Target, a bacterial VOC domain-containing protein: MIHHVQIACPEGAEDRMRAFYTGVLGWHELPKPPLLAARGGCWFAVPGGGELHVGVESDFRAARKAHPAFVVDIDAVGSALIQAGSPVRWADPAEIPGRGRFHTDDPVGNRLEFLEAER

Starting antibody Fv: VH: QVQLVQSGAEVKKPGASVKVSCKASGYTSTNLLMNWMRQAPGQGLEWMGWITSIGNAATYADKFQGRVTFTLDTSISTAYMELSRLRSDDTAVYYCARLGLFSLRADDDYWGQGTLVTVSS VL: DVVMTQSPLSLPVTLGQPASISCRSSQSLESAPGYNSLHWYLQKPGQSPQLLIYLASNRASGVPDRFSGSGSGTDFTLKISRVEAEDVGVYYCMQLQQLPFTFGQGTKLEIK

Computed backbone of the complex, before any changes:
């Protein structure tokens, strides 16, 4: 079981990240421990378990390939992203048979993947 | 054995409003995603929009923007569609449905039984 | 808006014979390689629509294997290999590629 995944954002982007992860995806923000809160960033509970940690990175560049993947109610998440104007890029079904999947980008360009539960 | 059960038929005067309920049961997901369609007598199907509990956001087809409101009460797994300023050409059967969009499972598509709304002088 | 055009709009068929319904979209429905966001529904007299085919070619649960869907991009076909009395109703294609979601006009299938 993975406890959390860390991604990054530029300094000052935390409110944009909250608007996306809480406002669009509906994930609850978690309090950071006091000593870590001084570093900025924000943490979110992932529905179904685990956490997403967003850390501030002063020379931030979004990774081109590296990304987290989340098992979700894919129609509910996909519809929320469409409504918010976020990209929804379906993955080739031949790559992982029997699992609907798509990728999106968060507000600072971190690539995310969402996939339905295995049957 | 998901079921969508809609409220009963309604008769309204032009200018009034109608609110149709759609209760989901047998649903294992905590997320509600509900589409609304209508079908005038002897006519085809028309998508009115949808609402999702993720972000509690609704999208309306342009034709209905400004006259229709979708709401959810997640505590009782119920969606609502309210159509205001009714006209005689709003006479139709109104359907709620969960439509499969991205899922590759056999089917994830469920429709309510329909609610006849009659608008007449 | 994506315009969905069905043909024919009226389809009288002799029992036991094949039937074919065409659906054409004004824009591609291919959302990814191998995915076409098009569903086929049957509305039997006095009933709600019921899903027959999802994502262009996949039969919904409980749908007899005499129903099949094919096509990609902008051109799609629903086939019934041997029409039975219970197949009477109005058939709709629906695109789910982009908002607003749209339906074809419907094809009324009747037994001659």
């Amino acid at each position: 079981m993975i406890h959390h995944v860390q991604i990054a954002c530029p300094e000052g982007a935390e409110d944009r990240m909250r608007a996306f992860y809480t406002g669009v995806l509906g994930w609850h923000e978690l309090p950071k421990p006091p000593l870590l809160a001084a570093r900025g960033g924000c943490w979110f509970a992932v529905p179904g378990g685990g956490e997403l940690h967003v850390g501030v990175e002063s020379d931030f560049r979004a990774a081109r390939k590296a990304h987290p993947a989340f098992v979700v109610d894919i129609d509910a998440v996909g519809s929320a992203l469409i409504q918010a104007g976020s990209p929804v890029r379906w993955a080739d079904p031949a790559e992982i048979p029997g699992r609907g999947r798509f990728h999106t980008d968060d507000p600072v360009g971190n690539r995310l993947e969402f996939l339905e539960a295995e049957r | 054995q998901v079921q969508l059960v809609q409220s009963g038929a309604e008769v309204k005067k032009p200018g009034a409003s109608v609110k149709v309920s759609c209760k989901a049961s047998g649903y294992t997901s905590t997320n509600l995603l509900m589409n609304w369609m209508r079908q005038a007598p002897g006519q085809g199907l028309e998508w009115m929009g949808w609402i999702t509990s993720i972000g509690n956001a609704a999208t309306y087809a342009d034709k209905f923007q400004g006259r229709v409101t979708f709401t959810l009460d997640t505590s009782i797994s119920t969606a609502y569609m309210e159509l205001s300023r009714l006209r005689s050409d709003d006479t139709a059967v109104y359907y709620c449905a969960r439509l499969g969009l991205f899922s590759l499972r056999a089917d994830d598509d469920y429709w309510g039984q329909g609610t006849l709304v009659t608008v007449s002088s | 808006d994506v315009v969905m055009t069905q043909s024919p709009l009226s389809l009288p068929v002799t029992l036991g014979q094949p039937a074919s319904i065409s659906c054409r979209s004004s824009q591609s429905l291919e959302s990814a390689p191998g995915y076409n966001s098009l569903h086929w529904y049957l509305q039997k007299p006095g009933q709600s629509p019921q899903l027959l085919i999802y994502l262009a070619s996949n039969r919904a649960s409980g749908v007899p294997d005499r129903f099949s869907g094919s096509g990609s991009g902008t051109d799609f076909t629903l086939k019934i290999s041997r029409v039975e009395a219970e197949d009477v109703g109005v058939y709709y294609c629906m695109q789910l590629q982009q908002l607003p979601f749209t339906f074809g006009q419907g094809t009324k299938l009747e037994i001659k």

The site centred on the target helix from I74 to A84, with neighbouring loops around W90, G100 and E116. Binder residues are marked heavy or light, and unmarked residues belong to the target. Numbering is sequential along each chain. All structures and binding effects described here were predicted by computation, and none was measured.

In the starting model, CDR-H2 lay along the helix and CDR-L1 covered W90. In CDR-H3, heavy F102 sat among I74, G78, I82, V88, W90 and target F102, while the loop's backbone hydrogen-bonded to D75 and E116.

The first variant combined heavy A57L, R98N, L99K and S103K, and it ranked far worse than the start. Heavy A57 had hydrogen-bonded to Q83, heavy R98 had formed a salt bridge with D73, heavy L99 had grazed D75, and heavy S103 had bonded to D75 and E116. The variant could not be placed reliably on the target, and no single mutation could be blamed.

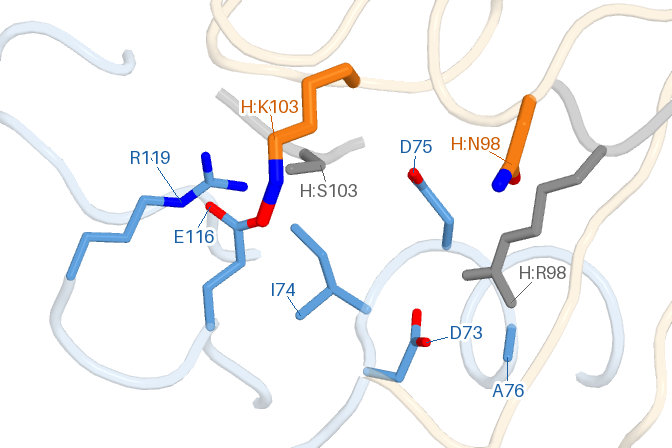
Heavy S103K and R98N near D73, D75 and E116, with old side chains gray, new ones orange and target residues blue. Only one of the repeated predictions is pictured each time, with dashes for its possible hydrogen bonds; the text goes by what most predictions agree on, which may be fewer bonds.

Heavy A57S, in CDR-H2, left the ranking about the same. Serine kept the backbone hydrogen bond to Q83 and added another through its hydroxyl. The extra bond brought no evident benefit, so alanine stayed.

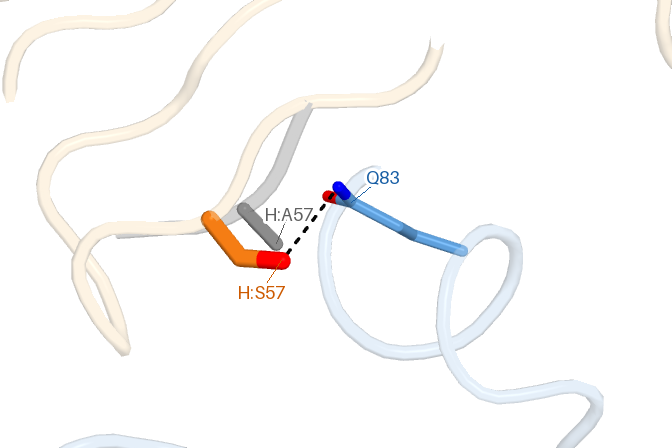
Heavy A57S beside Q83.

The calculation favored heavy G100R, in CDR-H3, and this became the best design so far. Arginine, like glycine, only brushed D75. Nearby, heavy L101 gained packing against D75, while heavy W50 lost I82, heavy L104 lost R99, and heavy R105 lost its salt bridge to E116. These contacts did not readily explain the gain, though a less flexible loop or a positive charge near D75 may have helped.

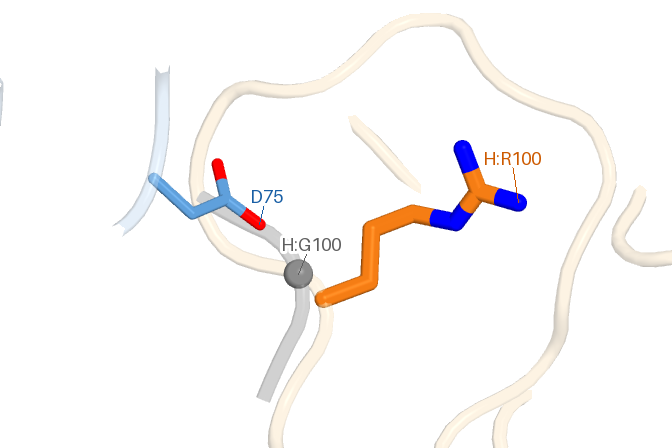
Heavy G100R beside D75.

With light A32I, the modelled interaction was essentially unchanged. This CDR-L1 side chain traded its contact with W90 for one with D92. Heavy W50 and T52 gained packing on the helix, but heavy D108 came close to the like-charged D75, possibly offsetting that. The mutation was not kept.

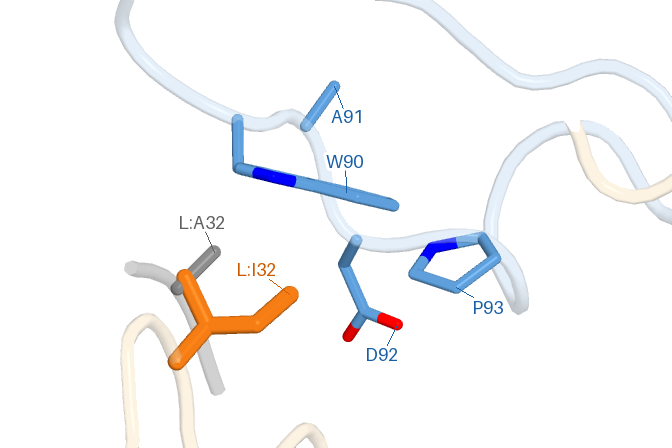
Light A32I near W90 and D92.

Light Y35W ranked about level with the best design so far. Tryptophan covered W90 and P93 as tyrosine had and also reached G100, while heavy S29 lost its hydrogen bond to D73. The larger ring offered no net advantage and was set aside.

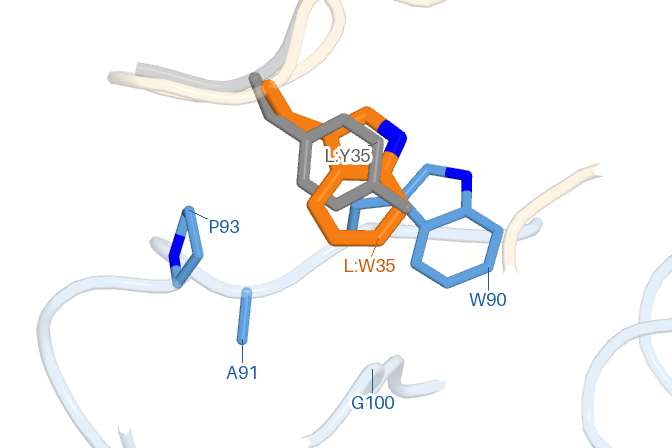
Light Y35W with W90, P93 and G100.

Heavy R98Y was neither favored nor disfavored. The arginine, salt-bridged to D73 at the start, only skimmed D73 and D75 in the best design so far, and tyrosine made no lasting contact. There was apparently little to lose in this background, and arginine was retained.

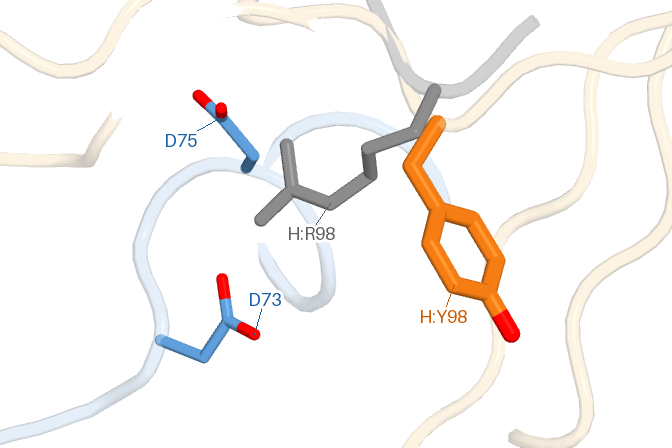
Heavy R98Y near D73 and D75.

Light S31P made no appreciable difference to the ranking. Proline rested against W90 just as serine had, suggesting that this contact did not need a hydroxyl. The variant was not carried forward.

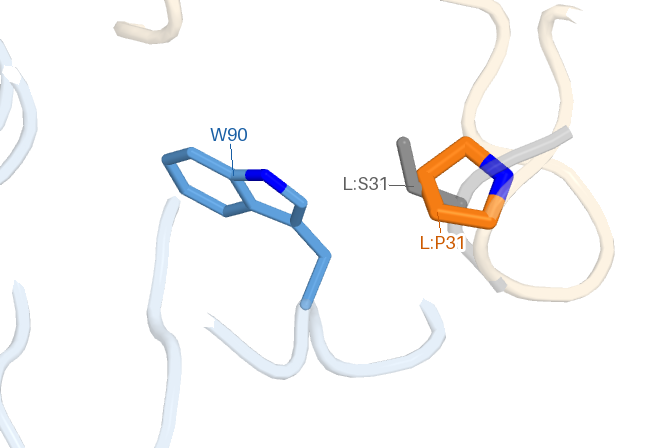
Light S31P beside W90.

Heavy L104G made the modelled interaction weaker. The backbone hydrogen bond to E116 survived, but the leucine's packing against G98 and G100 disappeared. Glycines leave a loop's backbone exposed, and leucine probably supplied a useful cover for that part of the target.

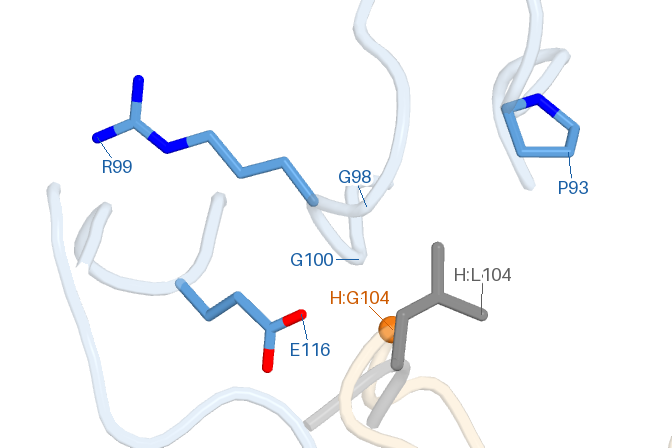
Heavy L104G with G98, G100 and E116.

At the same position, heavy L104R ranked worse. Arginine also kept the backbone bond to E116, but it lay against P93 instead of G98 and G100. Both replacements thus gave up the same patch, which suggested that filling it mattered more than side-chain size alone. Leucine stayed.

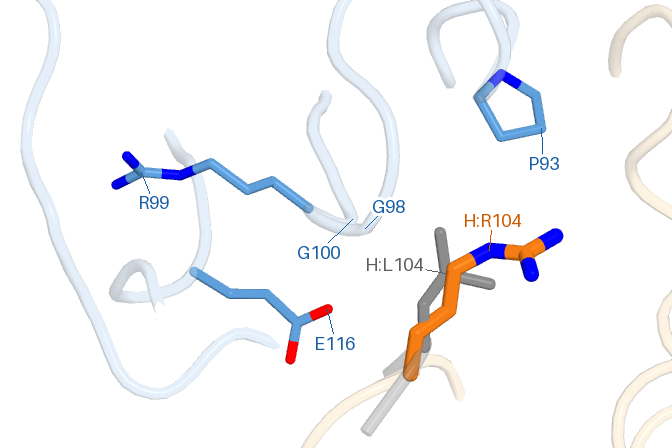
Heavy L104R with P93, G98, G100 and E116.

Light Y35I strengthened the modelled interaction and joined heavy G100R in the best design so far. Isoleucine preserved the contacts with W90 and P93. Meanwhile heavy W50 regained I82, and heavy F102 exchanged packing on D75 for I74 and V88. Since tryptophan had been neutral here, a compact aliphatic side chain may have let the heavy chain settle into the hydrophobic patch better than either aromatic ring did.

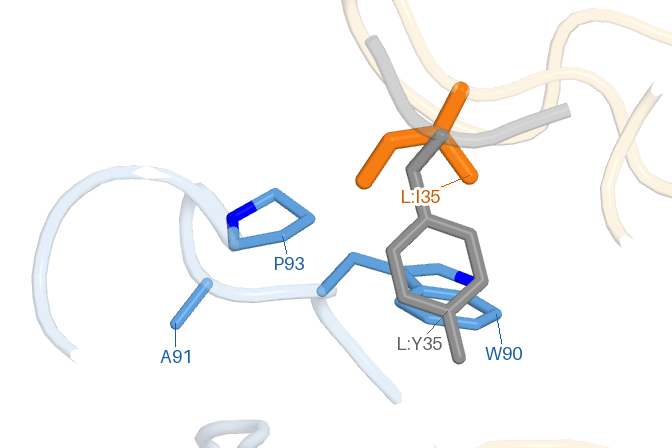
Light Y35I with W90, A91 and P93.

A variant carrying heavy W50R, S103E and L104I with light L55F was strongly disfavored. Previously, heavy W50 had lain across S79, I82 and Q83, heavy S103 had bonded to D75 and E116, heavy L104 had covered G98 to G100, and light L55 had touched W90. No dependable structure of the new complex emerged. A glutamate next to two target carboxylates was a plausible liability, but its effect was not isolated.

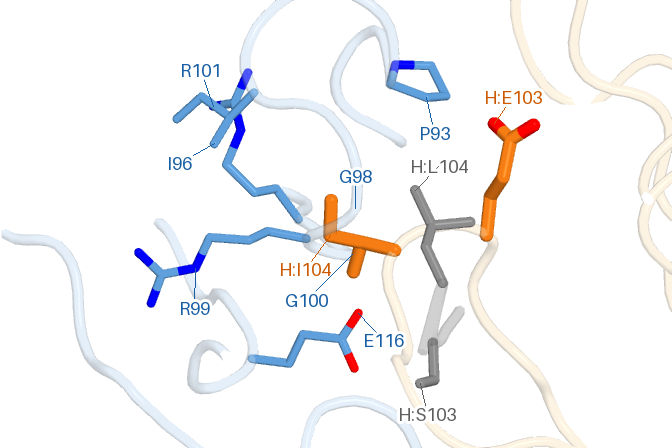
Heavy L104I and S103E near G98, G100 and E116, with the variant laid onto the earlier design's pose.

Light S37N ranked worse than the best design so far. Serine and asparagine both made only marginal contact with W90, so the local contacts did not account for the result. Elsewhere, heavy R105 lost its packing against E116, perhaps through an indirect shift of CDR-H3.

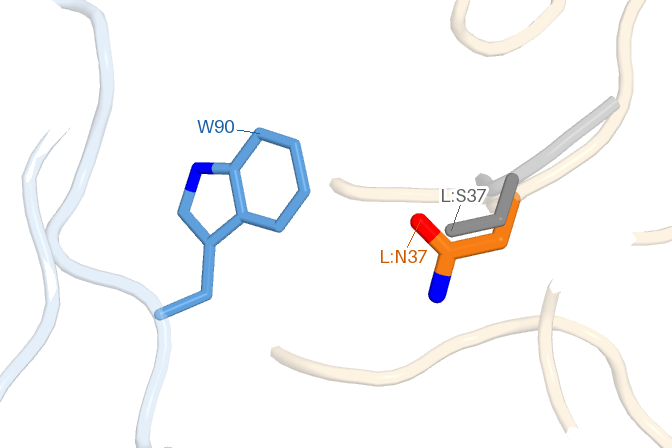
Light S37N near W90.

The modelled interaction got weaker with heavy L101V. Valine kept the backbone hydrogen bond to D75 but lost the leucine's packing on that residue, which heavy F102 now touched instead. Heavy D108 also approached E116. Shorter reach and repulsion between the acids could both have contributed, and leucine was retained.

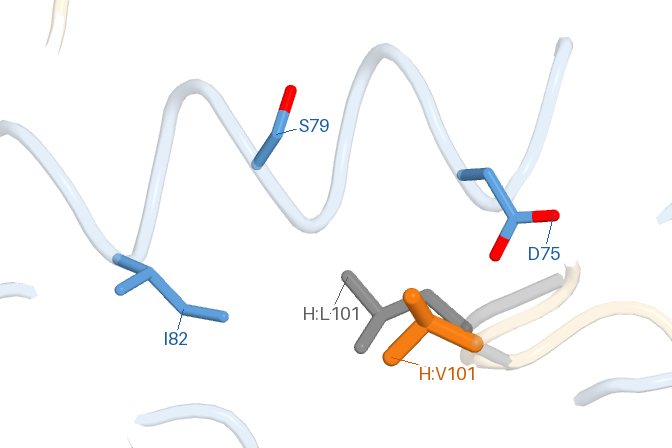
Heavy L101V with D75, S79 and I82.

Heavy L32I, T52N and A57R together with light S31P ranked better, and all four were carried forward. Where heavy T52 had rested on A80, asparagine hydrogen-bonded to S79 and the backbone of A76. Heavy R57 kept the backbone bond to Q83 and added packing against it. Heavy position 32 had no persistent target contact before or after. Light P31 stayed on W90, although light A32 lost that contact. The new bonds to the helix were an attractive explanation, especially as light S31P alone had been neutral earlier, but the credit could not be assigned to one mutation.

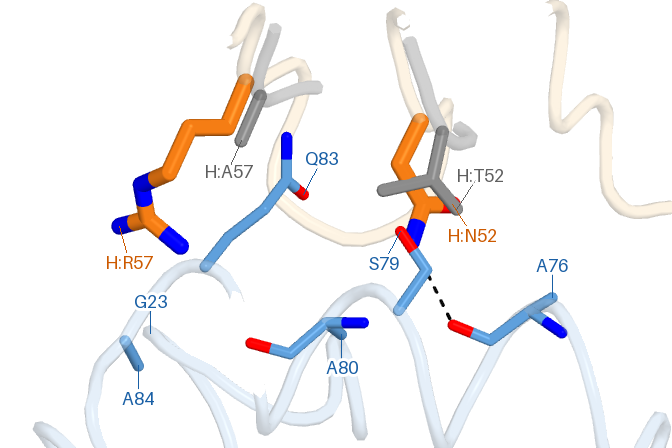
Heavy T52N and A57R with A76, S79, A80 and Q83.

Heavy N52F made the modelled interaction much weaker. Phenylalanine lay against S79, A80 and Q83 but could not supply the amide's hydrogen bonds. Heavy L33 lost D75 and heavy I54 lost V77, although heavy R57 gained a bond to the backbone of G23. The position seemed to suit a small polar residue, with the bulky ring disturbing its neighbours' fit.

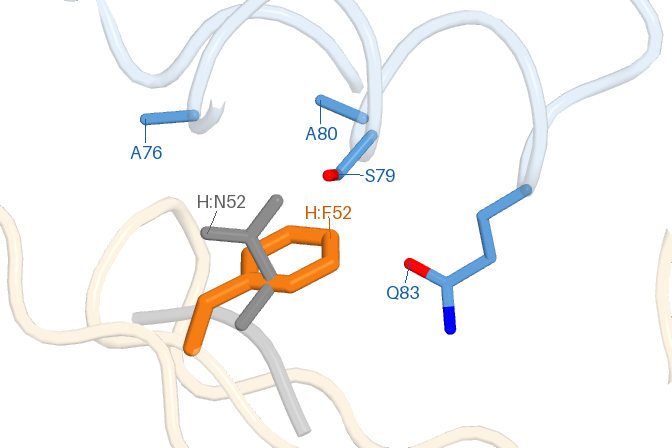
Heavy N52F with A76, S79, A80 and Q83.

Heavy L33P, in CDR-H1, ranked far worse. Leucine had spanned D75 and S79, whereas proline reached only S79. A76 also lost its packing with heavy N31 and I54 and its hydrogen bond from heavy N52. Proline constrains the backbone and lacks an amide hydrogen, so it may have unsettled both loops along the helix.

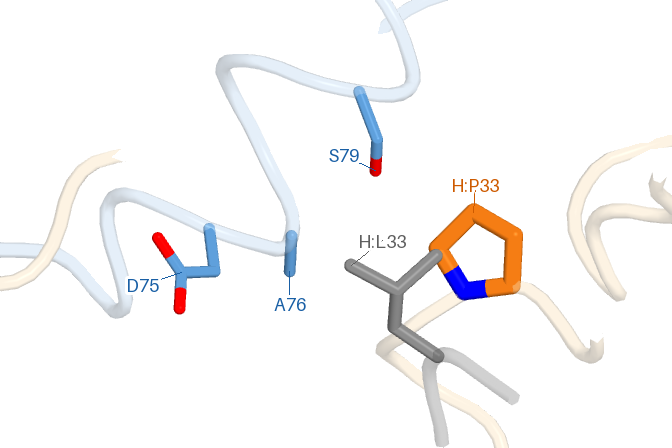
Heavy L33P with D75, A76 and S79.

Heavy R57H, S103H and R105E combined with light L55V were heavily disfavored by the calculation. Heavy H57 kept only the backbone bond to Q83. Heavy H103 lost the serine's bonds to D75 and E116 and merely grazed W90. Heavy E105 no longer contacted E116, and light V55 fell short of W90. The salt bridge from heavy R98 to D73 and some packing by heavy F102 and L104 also vanished. Crowding at heavy position 103 and added negative charge near E116 were possible causes that this variant could not separate.

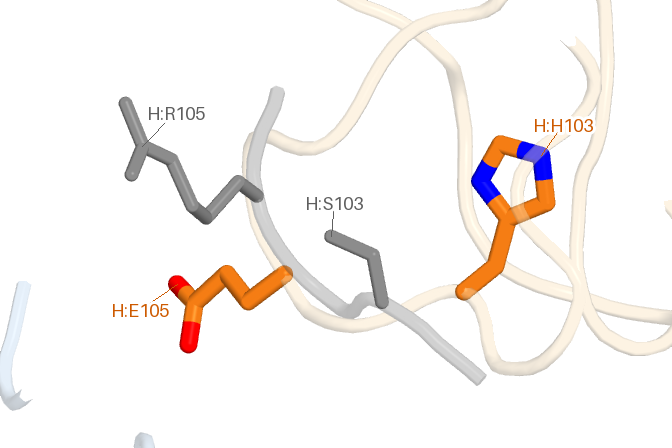
Heavy R105E and S103H, with the earlier binder laid onto the variant's pose and no target residue drawn.

The best design overall carried heavy L32I, T52N, A57R and G100R with light S31P and Y35I. It ranked far better than the start, and its interface was predicted with confidence.

Final sequence: VH: QVQLVQSGAEVKKPGASVKVSCKASGYTSTNILMNWMRQAPGQGLEWMGWINSIGNRATYADKFQGRVTFTLDTSISTAYMELSRLRSDDTAVYYCARLRLFSLRADDDYWGQGTLVTVSS VL: DVVMTQSPLSLPVTLGQPASISCRSSQSLEPAPGINSLHWYLQKPGQSPQLLIYLASNRASGVPDRFSGSGSGTDFTLKISRVEAEDVGVYYCMQLQQLPFTFGQGTKLEIK

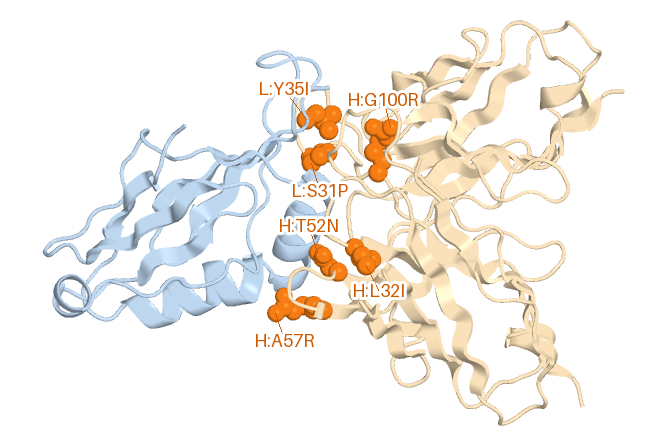
The whole final complex, with the target pale blue, the binder pale orange and side chains that differ from the start as orange spheres.

Taken together, the predictions favored a binder whose CDR-H3 backbone hydrogen-bonded to D75 and E116, with a small hydroxyl side chain at heavy 103 and leucines at heavy 101 and 104 to cover D75 and the G98 to G100 loop. Arginine was preferred to glycine at heavy 100. Aromatic heavy F102 filled the hydrophobic patch beside the helix, although it was never varied. Along the helix, the preferred arrangement had hydrophobic heavy L33, W50 and I54 around a hydrogen-bonding asparagine at heavy 52, with heavy R57 and T59 holding Q83. Over W90 and P93, isoleucine at light 35 was preferred to an aromatic ring.

The predictions argued against a bulky ring at heavy 52, proline at heavy 33, valine at heavy 101, glycine or arginine at heavy 104, and asparagine at light 37. Every variant that put a larger residue at heavy 103 also ranked far worse, though always in company with other mutations.